Mutating a helical minibinder against a DUF6881 protein

The starting design is an 86-residue, four-helix minibinder that sits across a strongly acidic face of a DUF6881 domain-containing protein from Streptomycetaceae. All structures and binding effects here are computed predictions, not measurements.

Target sequence: MEHWKVEWFHESETDPTLIYSEIGEDGYEVRKVHQYRDGRLLRSDEWHESREIGLSEVPVGTIEEVARQPEFAAIRVQLAEFEHFWTTATWPSP

Starting design: QKKLAERRRKRREKRAKKRAERAERGEKPLKGAAGRAAFKELLKEVKEQGLLTDTEARLWIYDSAGADYAEAKDALEDKLEELAEQ

Predicted complex (target, then binder):
Amino acid sequence: MEHWKVEWFHESETDPTLIYSEIGEDGYEVRKVHQYRDGRLLRSDEWHESREIGLSEVPVGTIEEVARQPEFAAIRVQLAEFEHFWTTATWPSP
Amino acid sequence: QKKLAERRRKRREKRAKKRAERAERGEKPLKGAAGRAAFKELLKEVKEQGLLTDTEARLWIYDSAGADYAEAKDALEDKLEELAEQ
Repeated sequence: MEHWKVEWFHESETDPTLIYSEIGEDGYEVRKVHQYRDGRLLRSDEWHESREIGLSEVPVGTIEEVARQPEFAAIRVQLAEFEHFWTTATWPSP
Repeated sequence: QKKLAERRRKRREKRAKKRAERAERGEKPLKGAAGRAAFKELLKEVKEQGLLTDTEARLWIYDSAGADYAEAKDALEDKLEELAEQ
């Protein structure tokens, strides 16, 4: 398992600016957290998603492939940091 | 909730089959900058058709960073088909 902190640079008022991803051995997301400009935190997993947040439909790729794109900055973080955001977040609305 | 996990598993199986079919017929993956540009153009078209929101289209760019064009396109089409049935 890897845990990523991804900053997302854009000017949208409604899109997340920060994504935390838990990446499984097969490259698929296992858990995900969005942070929005107002500080709201949403989480998603295999059983809980909405049109607003959900797990990747393909293996995401490497953290380097994500970071190569100019709108993202991505670093690996420890499980403890991921778990903090995960436990603070709420499930998306149906 | 069980339905969501089951649908995701079925989509993964469907994509694995399509991937094997492309390999069997010798189709080369379109990766790198060209593949990303092509997928971004597809997302623009899908968004203009009203099939995805701006947010959803941008998240697809993140979620598929390492996928070749055919893989990303198949996944997007499968998801759009599912959304149309809801």

Target residues are labelled as such, and the rest belong to the binder. Helix 1 runs along the target's loops, offering arginines to target D26 and E57. Helix 3 lays L59 and Y62 against the strands, with Y62 among target V6, I19, V66 and F72. Helices 2 and 4 add salt bridges.

1. The first design carries Q1→Y + R15→K + E56→R + R58→M. Q1 grazes target W47, while R15, E56 and R58 form salt bridges with target E57, R51 and D15, respectively. The prediction: a far worse binder. No reliable pose emerges, so disrupted charge pairing on helix 3 is only a suspect. The start remains the working design.

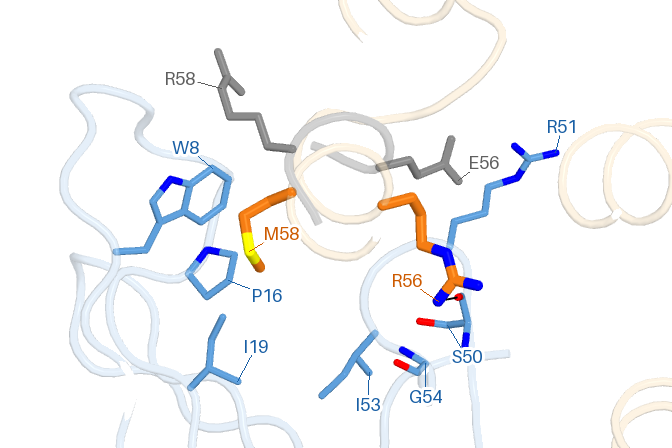
E56→R and R58→M near target W8, P16 and R51, with old side chains gray, new ones orange and target residues blue. Here and below, any dashes link polar atoms that lie close in one sampled model; a bond that most other predictions lack is treated as absent in the text.

2. E71→D shortens a helix 4 acid that only brushes target V58. It likely disfavors complex formation. The aspartate is just as marginal, and elsewhere L83 leaves target R51 as L51 and E56 gain contacts with it. These shifts do not clearly explain the loss.

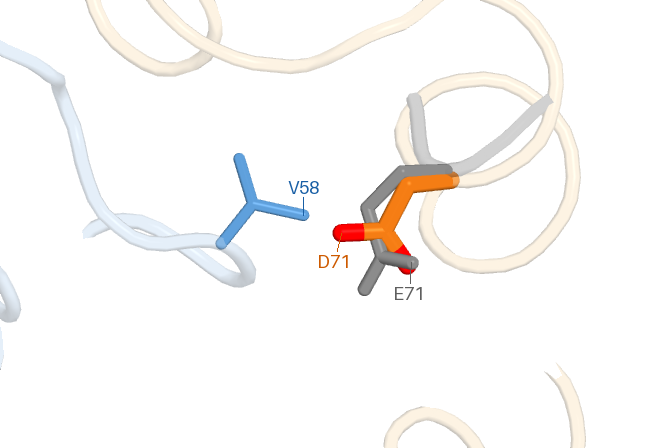
E71→D beside target V58.

3. A65→S alters the loop after helix 3, where alanine pairs its backbone with target V60 and rests on target V66. Were the binder to take it on, the expected result would be improved binding. Serine keeps both contacts and hydrogen-bonds to target Q69, and reaching that residue probably accounts for the gain. This becomes the working design.

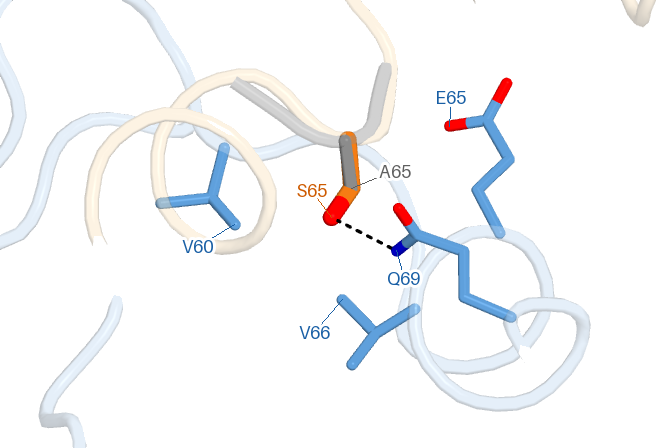
A65→S among target V60, E65, V66 and Q69.

4. Y62→E replaces the helix 3 ring that nestles among target V6, I19, V60, V66 and F72 and hydrogen-bonds to target S21. Relative to the working design, it makes a poorer predicted binder. Glutamate reaches only target I19 and F72, and S65 and G66 lose their backbone bonds to target V60. A charge is presumably costly to bury in this greasy pocket, and the smaller side chain fills it poorly.

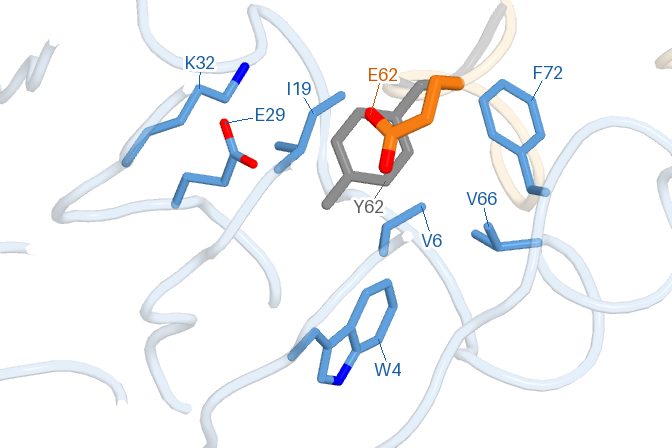
Y62→E with target V6, I19, K32, V66 and F72.

5. E71→D returns, now alongside S65, with the glutamate still at the fringe of target V58. Computed binding resembles that of the working design, which stays as it is. The contacts are unchanged, suggesting that the earlier penalty is not intrinsic to aspartate here.

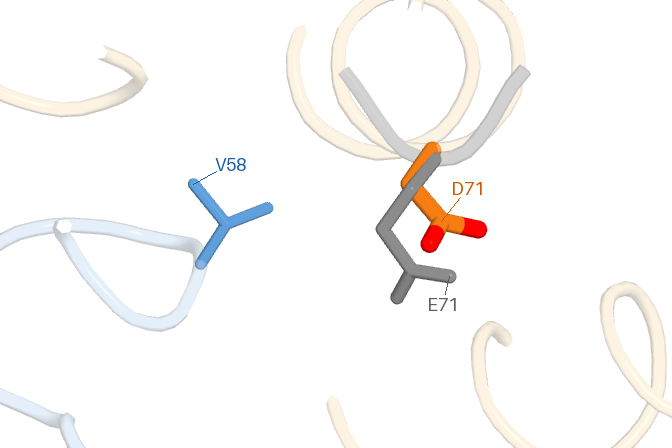
E71→D next to target V58.

6. R12→E + R36→K + R58→V + K79→R touches every helix. R12 lies on target Y28, R36 bonds to target Q69, R58 lies on target W8, and K79 bridges target E49 and E57. The modelled result: a much worse binder. The pose changes, with E12 bonding to target Y28, K36 pairing with target E71, V58 disengaged and R79 making no salt bridge. Losing positive charge against an acidic surface may contribute.

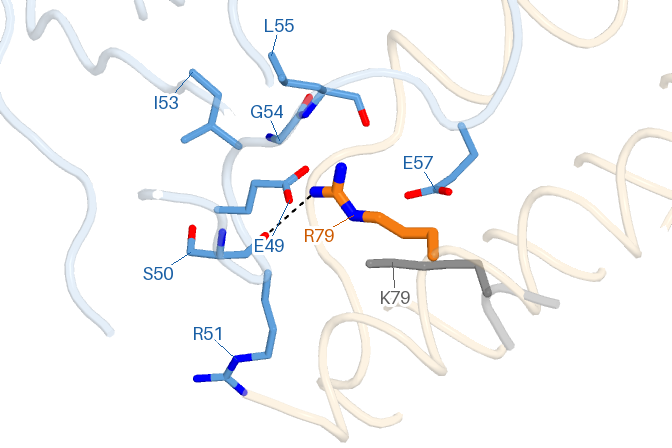
K79→R near target E49, S50, G54 and E57.

7. R8→K + K79→I changes two residues that each pair with target E49 and E57; R8 also holds target L55. The combination likely leaves complex formation about where it is, and is not kept. K8 retains the bridge to target E49 and I79 leans on target E57, though L4 loses packing. The salt bridges here may be partly redundant.

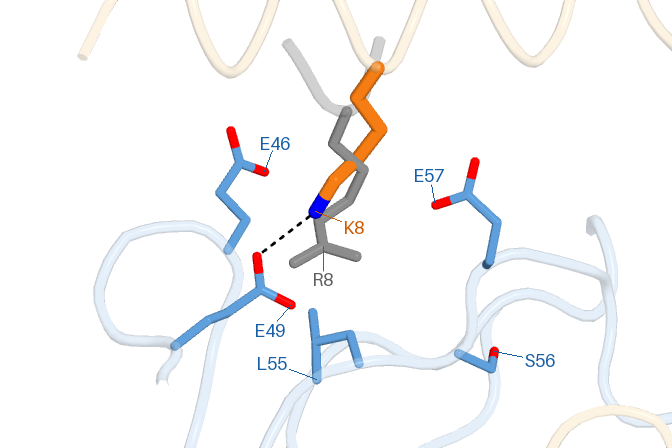
R8→K with target E49, L55, S56 and E57.

8. R15→A + R36→K removes a helix 1 arginine gripping target E57 and shortens one on helix 2 bonded to target Q69. Were the binder to adopt both, binding would be predicted to improve. A15 makes almost no contact and K36 rests on target Q69, while E71 and A75 settle onto target V58 and E57. Closer seating of helix 4 may be the benefit, though neither mutation is isolated. Both are carried forward.

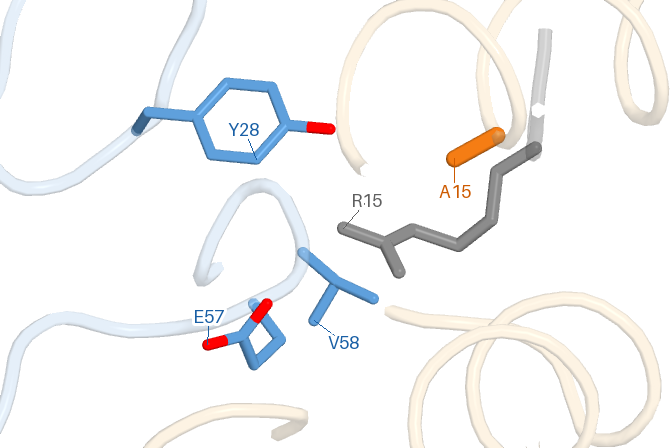
R15→A near target Y28, E57 and V58.

9. In R11→Y + T55→G + S64→N + A67→S, the old R11 pairs with target E57, T55 bonds to target D15, and the other two skim target V58 and V60. Against the working design, this makes a far poorer binder in the model. S67 gains a bond to the backbone of target P59, but Y11 and G55 largely let go of their partners. Glycine may also loosen helix 3.

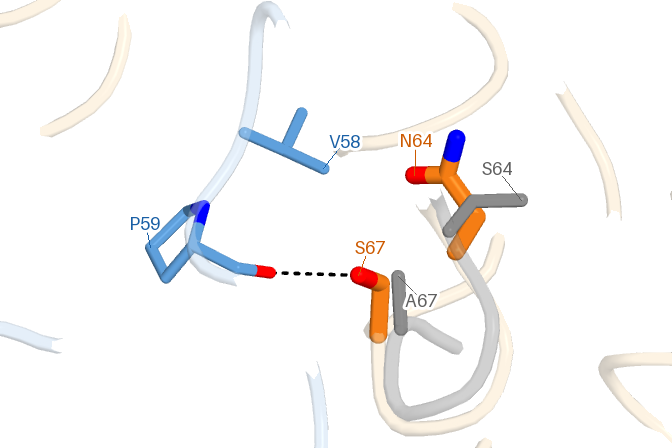
A67→S and S64→N beside target V58 and P59.

10. Next is L4→V + R19→E + I61→V + A75→Q. L4 sits on target W47 and E49 and A75 on target E57, while R19 and I61 are peripheral. Predicted binding falls well behind that of the working design. V4 and V61 keep similar contacts, E19 finds no partner, and Q75 moves to target V58. Added negative charge or crowding under helix 4 could be responsible.

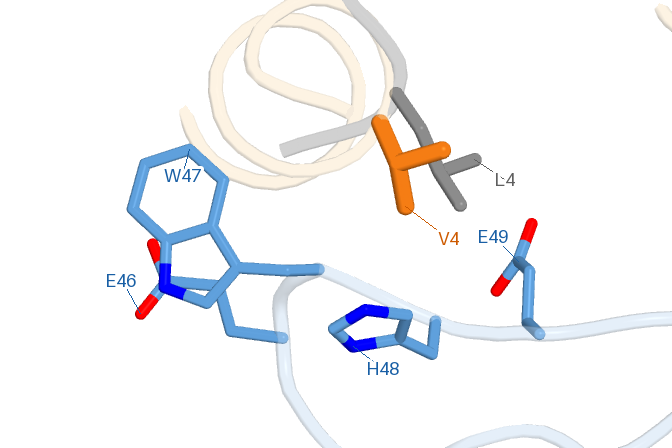
L4→V against target E46, W47, H48 and E49.

11. R12→G removes a helix 1 side chain that pairs with target D26 and lies along target Y28. The computed outcome: a worse binder. Glycine loses the bridge and scarcely reaches the ring, which probably explains the drop, along with its low helix propensity.

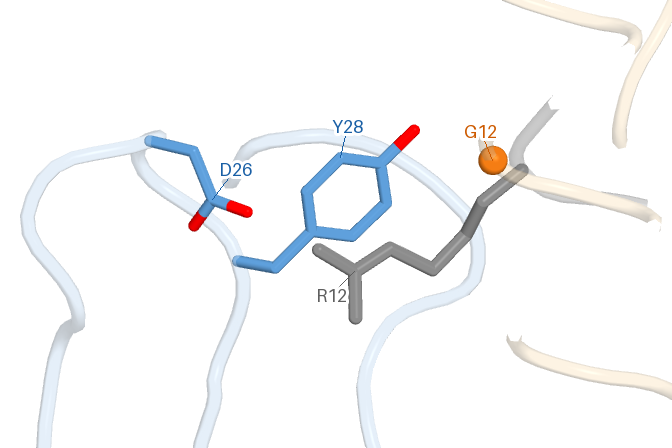
R12→G beside target D26 and Y28.

12. R8→Y + T53→Y + E56→D + S64→K replaces R8, which holds target L55 and S56, E56, which pairs with target R51, and two marginal residues. The set likely disfavors complex formation strongly. In a different pose, Y8 lies on target Y28 and E46, Y53 engages target R51, and K64 meets target Q69. D56 ends up near target D15, where repulsion may add to the cost.

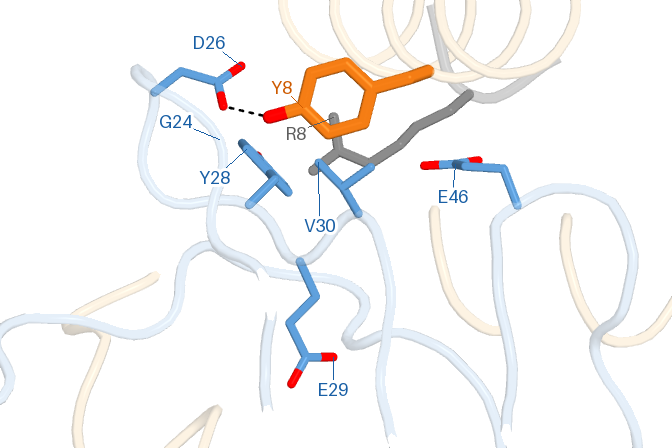
R8→Y near target Y28, E29 and E46, with the old binder laid onto the new pose.

13. In S65→V + E71→D + E82→D + L83→W, the old S65 engages target V60, V66 and Q69, E71 rests on target V58, and E82 and L83 have no lasting partner. Were the binder to take on all four, the predicted result would be better binding. V65 lies against target E65 and Q69, W83 covers target R51, and K36 gains a bridge to target E71; the aspartates touch little. Tryptophan against arginine is a plausible source of the gain, but the credit cannot be divided. This becomes the working design.

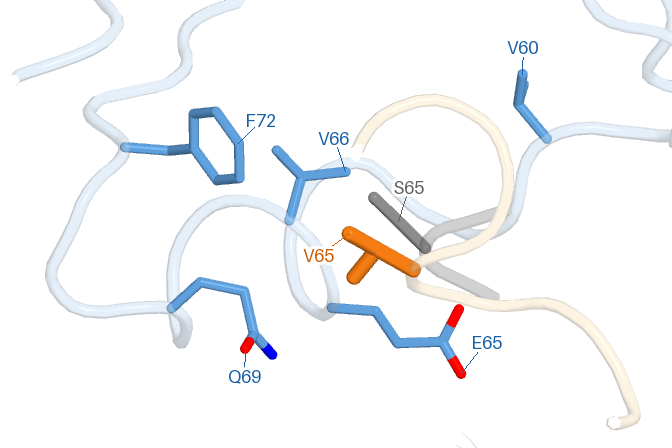
S65→V among target V60, E65, V66 and Q69.

14. Q1→R + R12→F + R19→Y + R58→K follows. Q1 rests on target W47, R12 and R19 both contact target Y28, and R12 and R58 pair with target D26 and D15. Relative to the working design, the expected binder is far poorer. The model cannot place it with confidence, so the loss of three engaged arginines is a tentative explanation.

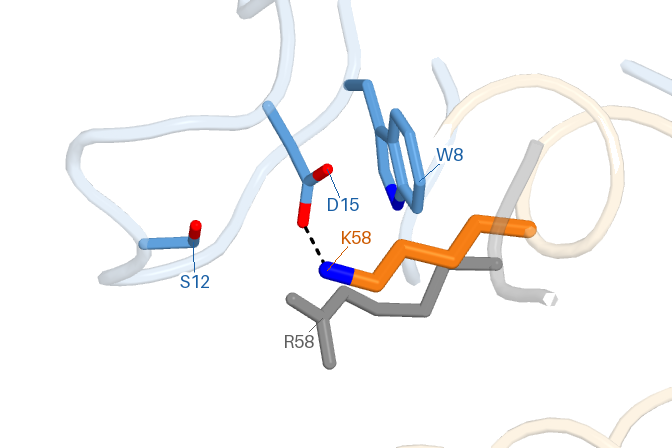
R58→K near target W8, S12 and D15.

15. With R8→K + R9→P + D63→E + A75→E, the affected contacts are R8 on the backbone of target E29 and S56, R9 grazing target E46, D63 paired with target K32, and A75 on target E57. Modelled binding trails the working design badly, and no dependable pose is found. Proline probably disrupts helix 1, and E75 would face another acid.

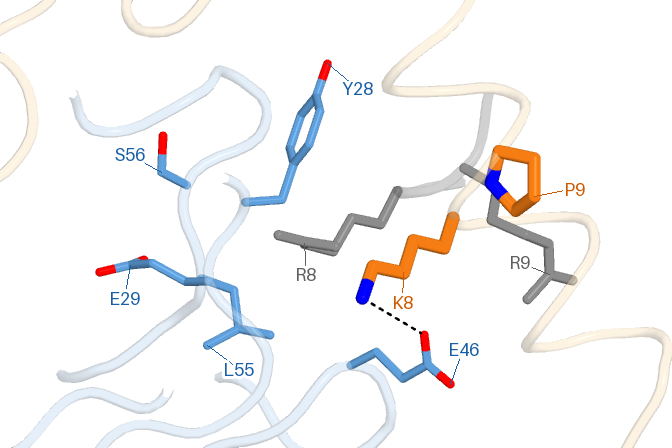
R8→K and R9→P near target E29, E46, L55 and S56.

16. E56→R, alone this time, reverses the helix 3 charge paired with target R51. The prediction: a worse binder. R56 still lies on that arginine and bonds to its backbone, but the salt bridge is gone, as is L51's backbone bond there. This basic spot on an acidic target appears to prefer a carboxylate.

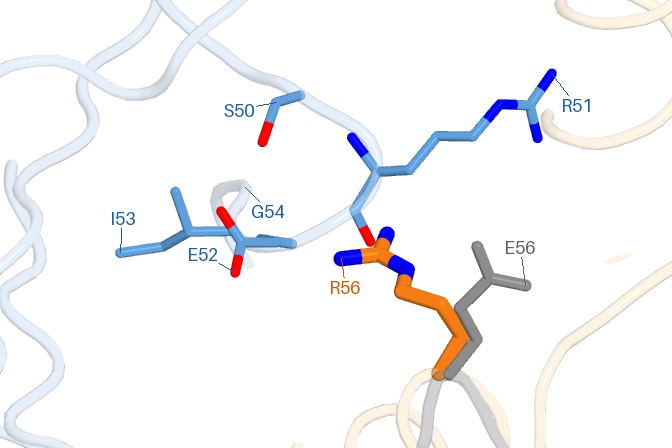
E56→R with target S50, R51 and E52.

17. E56→R + K79→G combines that reversal opposite target R51 with removal of the lysine bridging target E49 and E57. The pair likely disfavors complex formation severely. The pose slips, R56 hardly reaches the target and G79 is disengaged. Since the loss exceeds that of E56→R alone, and isoleucine is tolerated in design 7, position 79 may need bulk or helix stability more than charge.

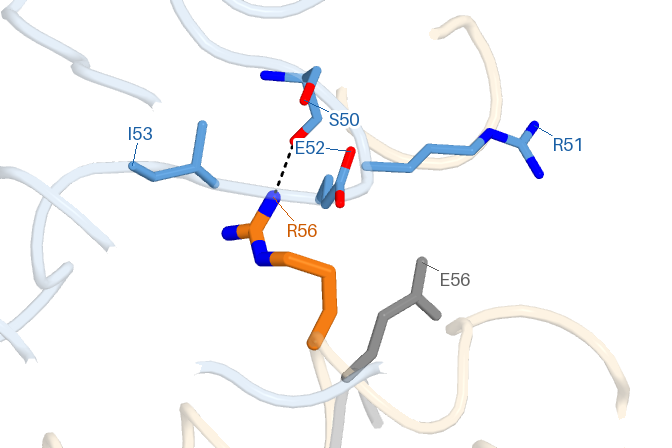
E56→R near target S50, R51, E52 and I53.

18. In R8→L + L51→I + E56→D + L59→G, the old R8 bonds to the target backbone, L51 and E56 hold target R51, and L59 covers target W8, P16 and H34. Were the binder to accept these, a large loss of binding would be expected. D56 keeps the salt bridge, but L8 offers only packing, I51 drifts off and G59 has no stable contact. Uncovering the hydrophobic patch is a likely contributor.

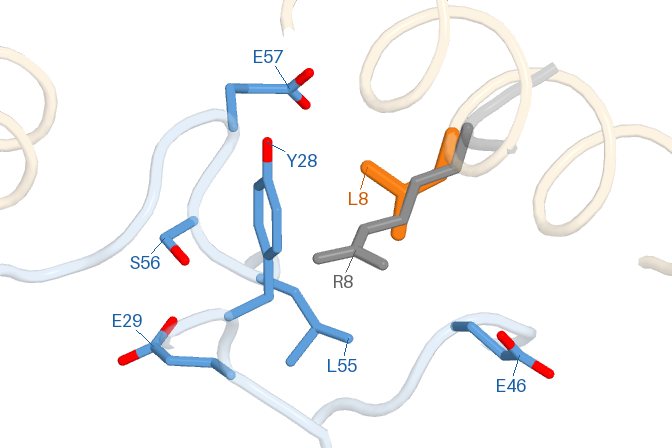
R8→L with target E29, E46, L55 and S56.

19. K36→L + S64→T + V65→T + K79→R alters K36, bonded to target Q69 and E71, the peripheral S64, V65 on target E65 and Q69, and K79 between target E49 and E57. Compared with the working design, it makes a much poorer predicted binder. R79 keeps both bridges, T64 stays peripheral and T65 still packs, while L36 loses both polar contacts. That loss may matter, though the contacts hardly account for so large a drop.

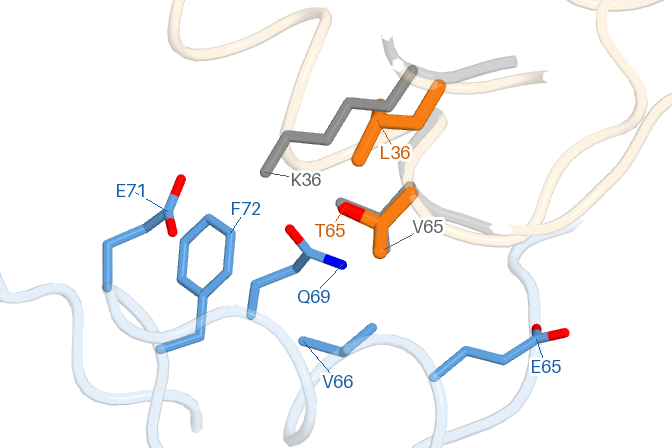
V65→T and K36→L near target V66, Q69 and E71.

The best overall is design 13, predicted to bind far better than the start. It carries R15→A + R36→K + A65→V + E71→D + E82→D + L83→W.

Final design: QKKLAERRRKRREKAAKKRAERAERGEKPLKGAAGKAAFKELLKEVKEQGLLTDTEARLWIYDSVGADYADAKDALEDKLEDWAEQ

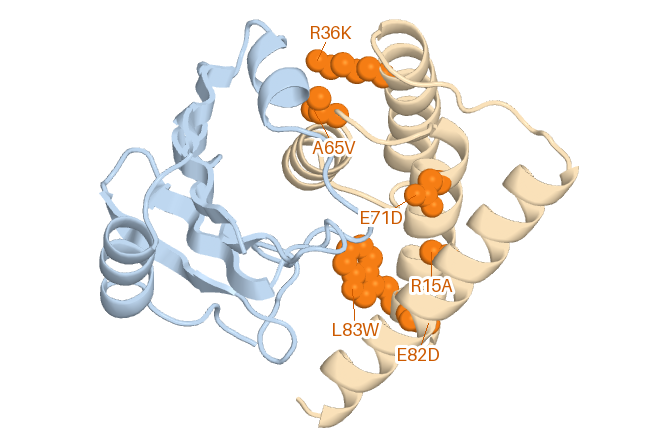
The final complex, with the target pale blue, the binder pale orange and side chains that differ from the start as orange spheres.

The predictions favor a hydrophobic center on helix 3, with an aromatic at 62 against target V6, I19 and F72, and probably a leucine at 59 over target W8 and H34. Around it they favor matched charges, most clearly arginine at 12 for target D26 and Y28 and glutamate at 56 for target R51. Position 65 does well with a compact side chain that reaches target Q69, either serine or, alongside other mutations, valine.

Grouped mutations give weaker support for K36 by target Q69 and E71, T55 and R58 by target D15, tryptophan at 83, a substantial side chain at 79, and small residues at 15 and 75. Not every salt bridge to target E57 seems necessary. What the predictions disfavor is an acid in the Y62 pocket, a positive charge at 56, glycine or proline in the contacting helices, and stripping several engaged arginines at once.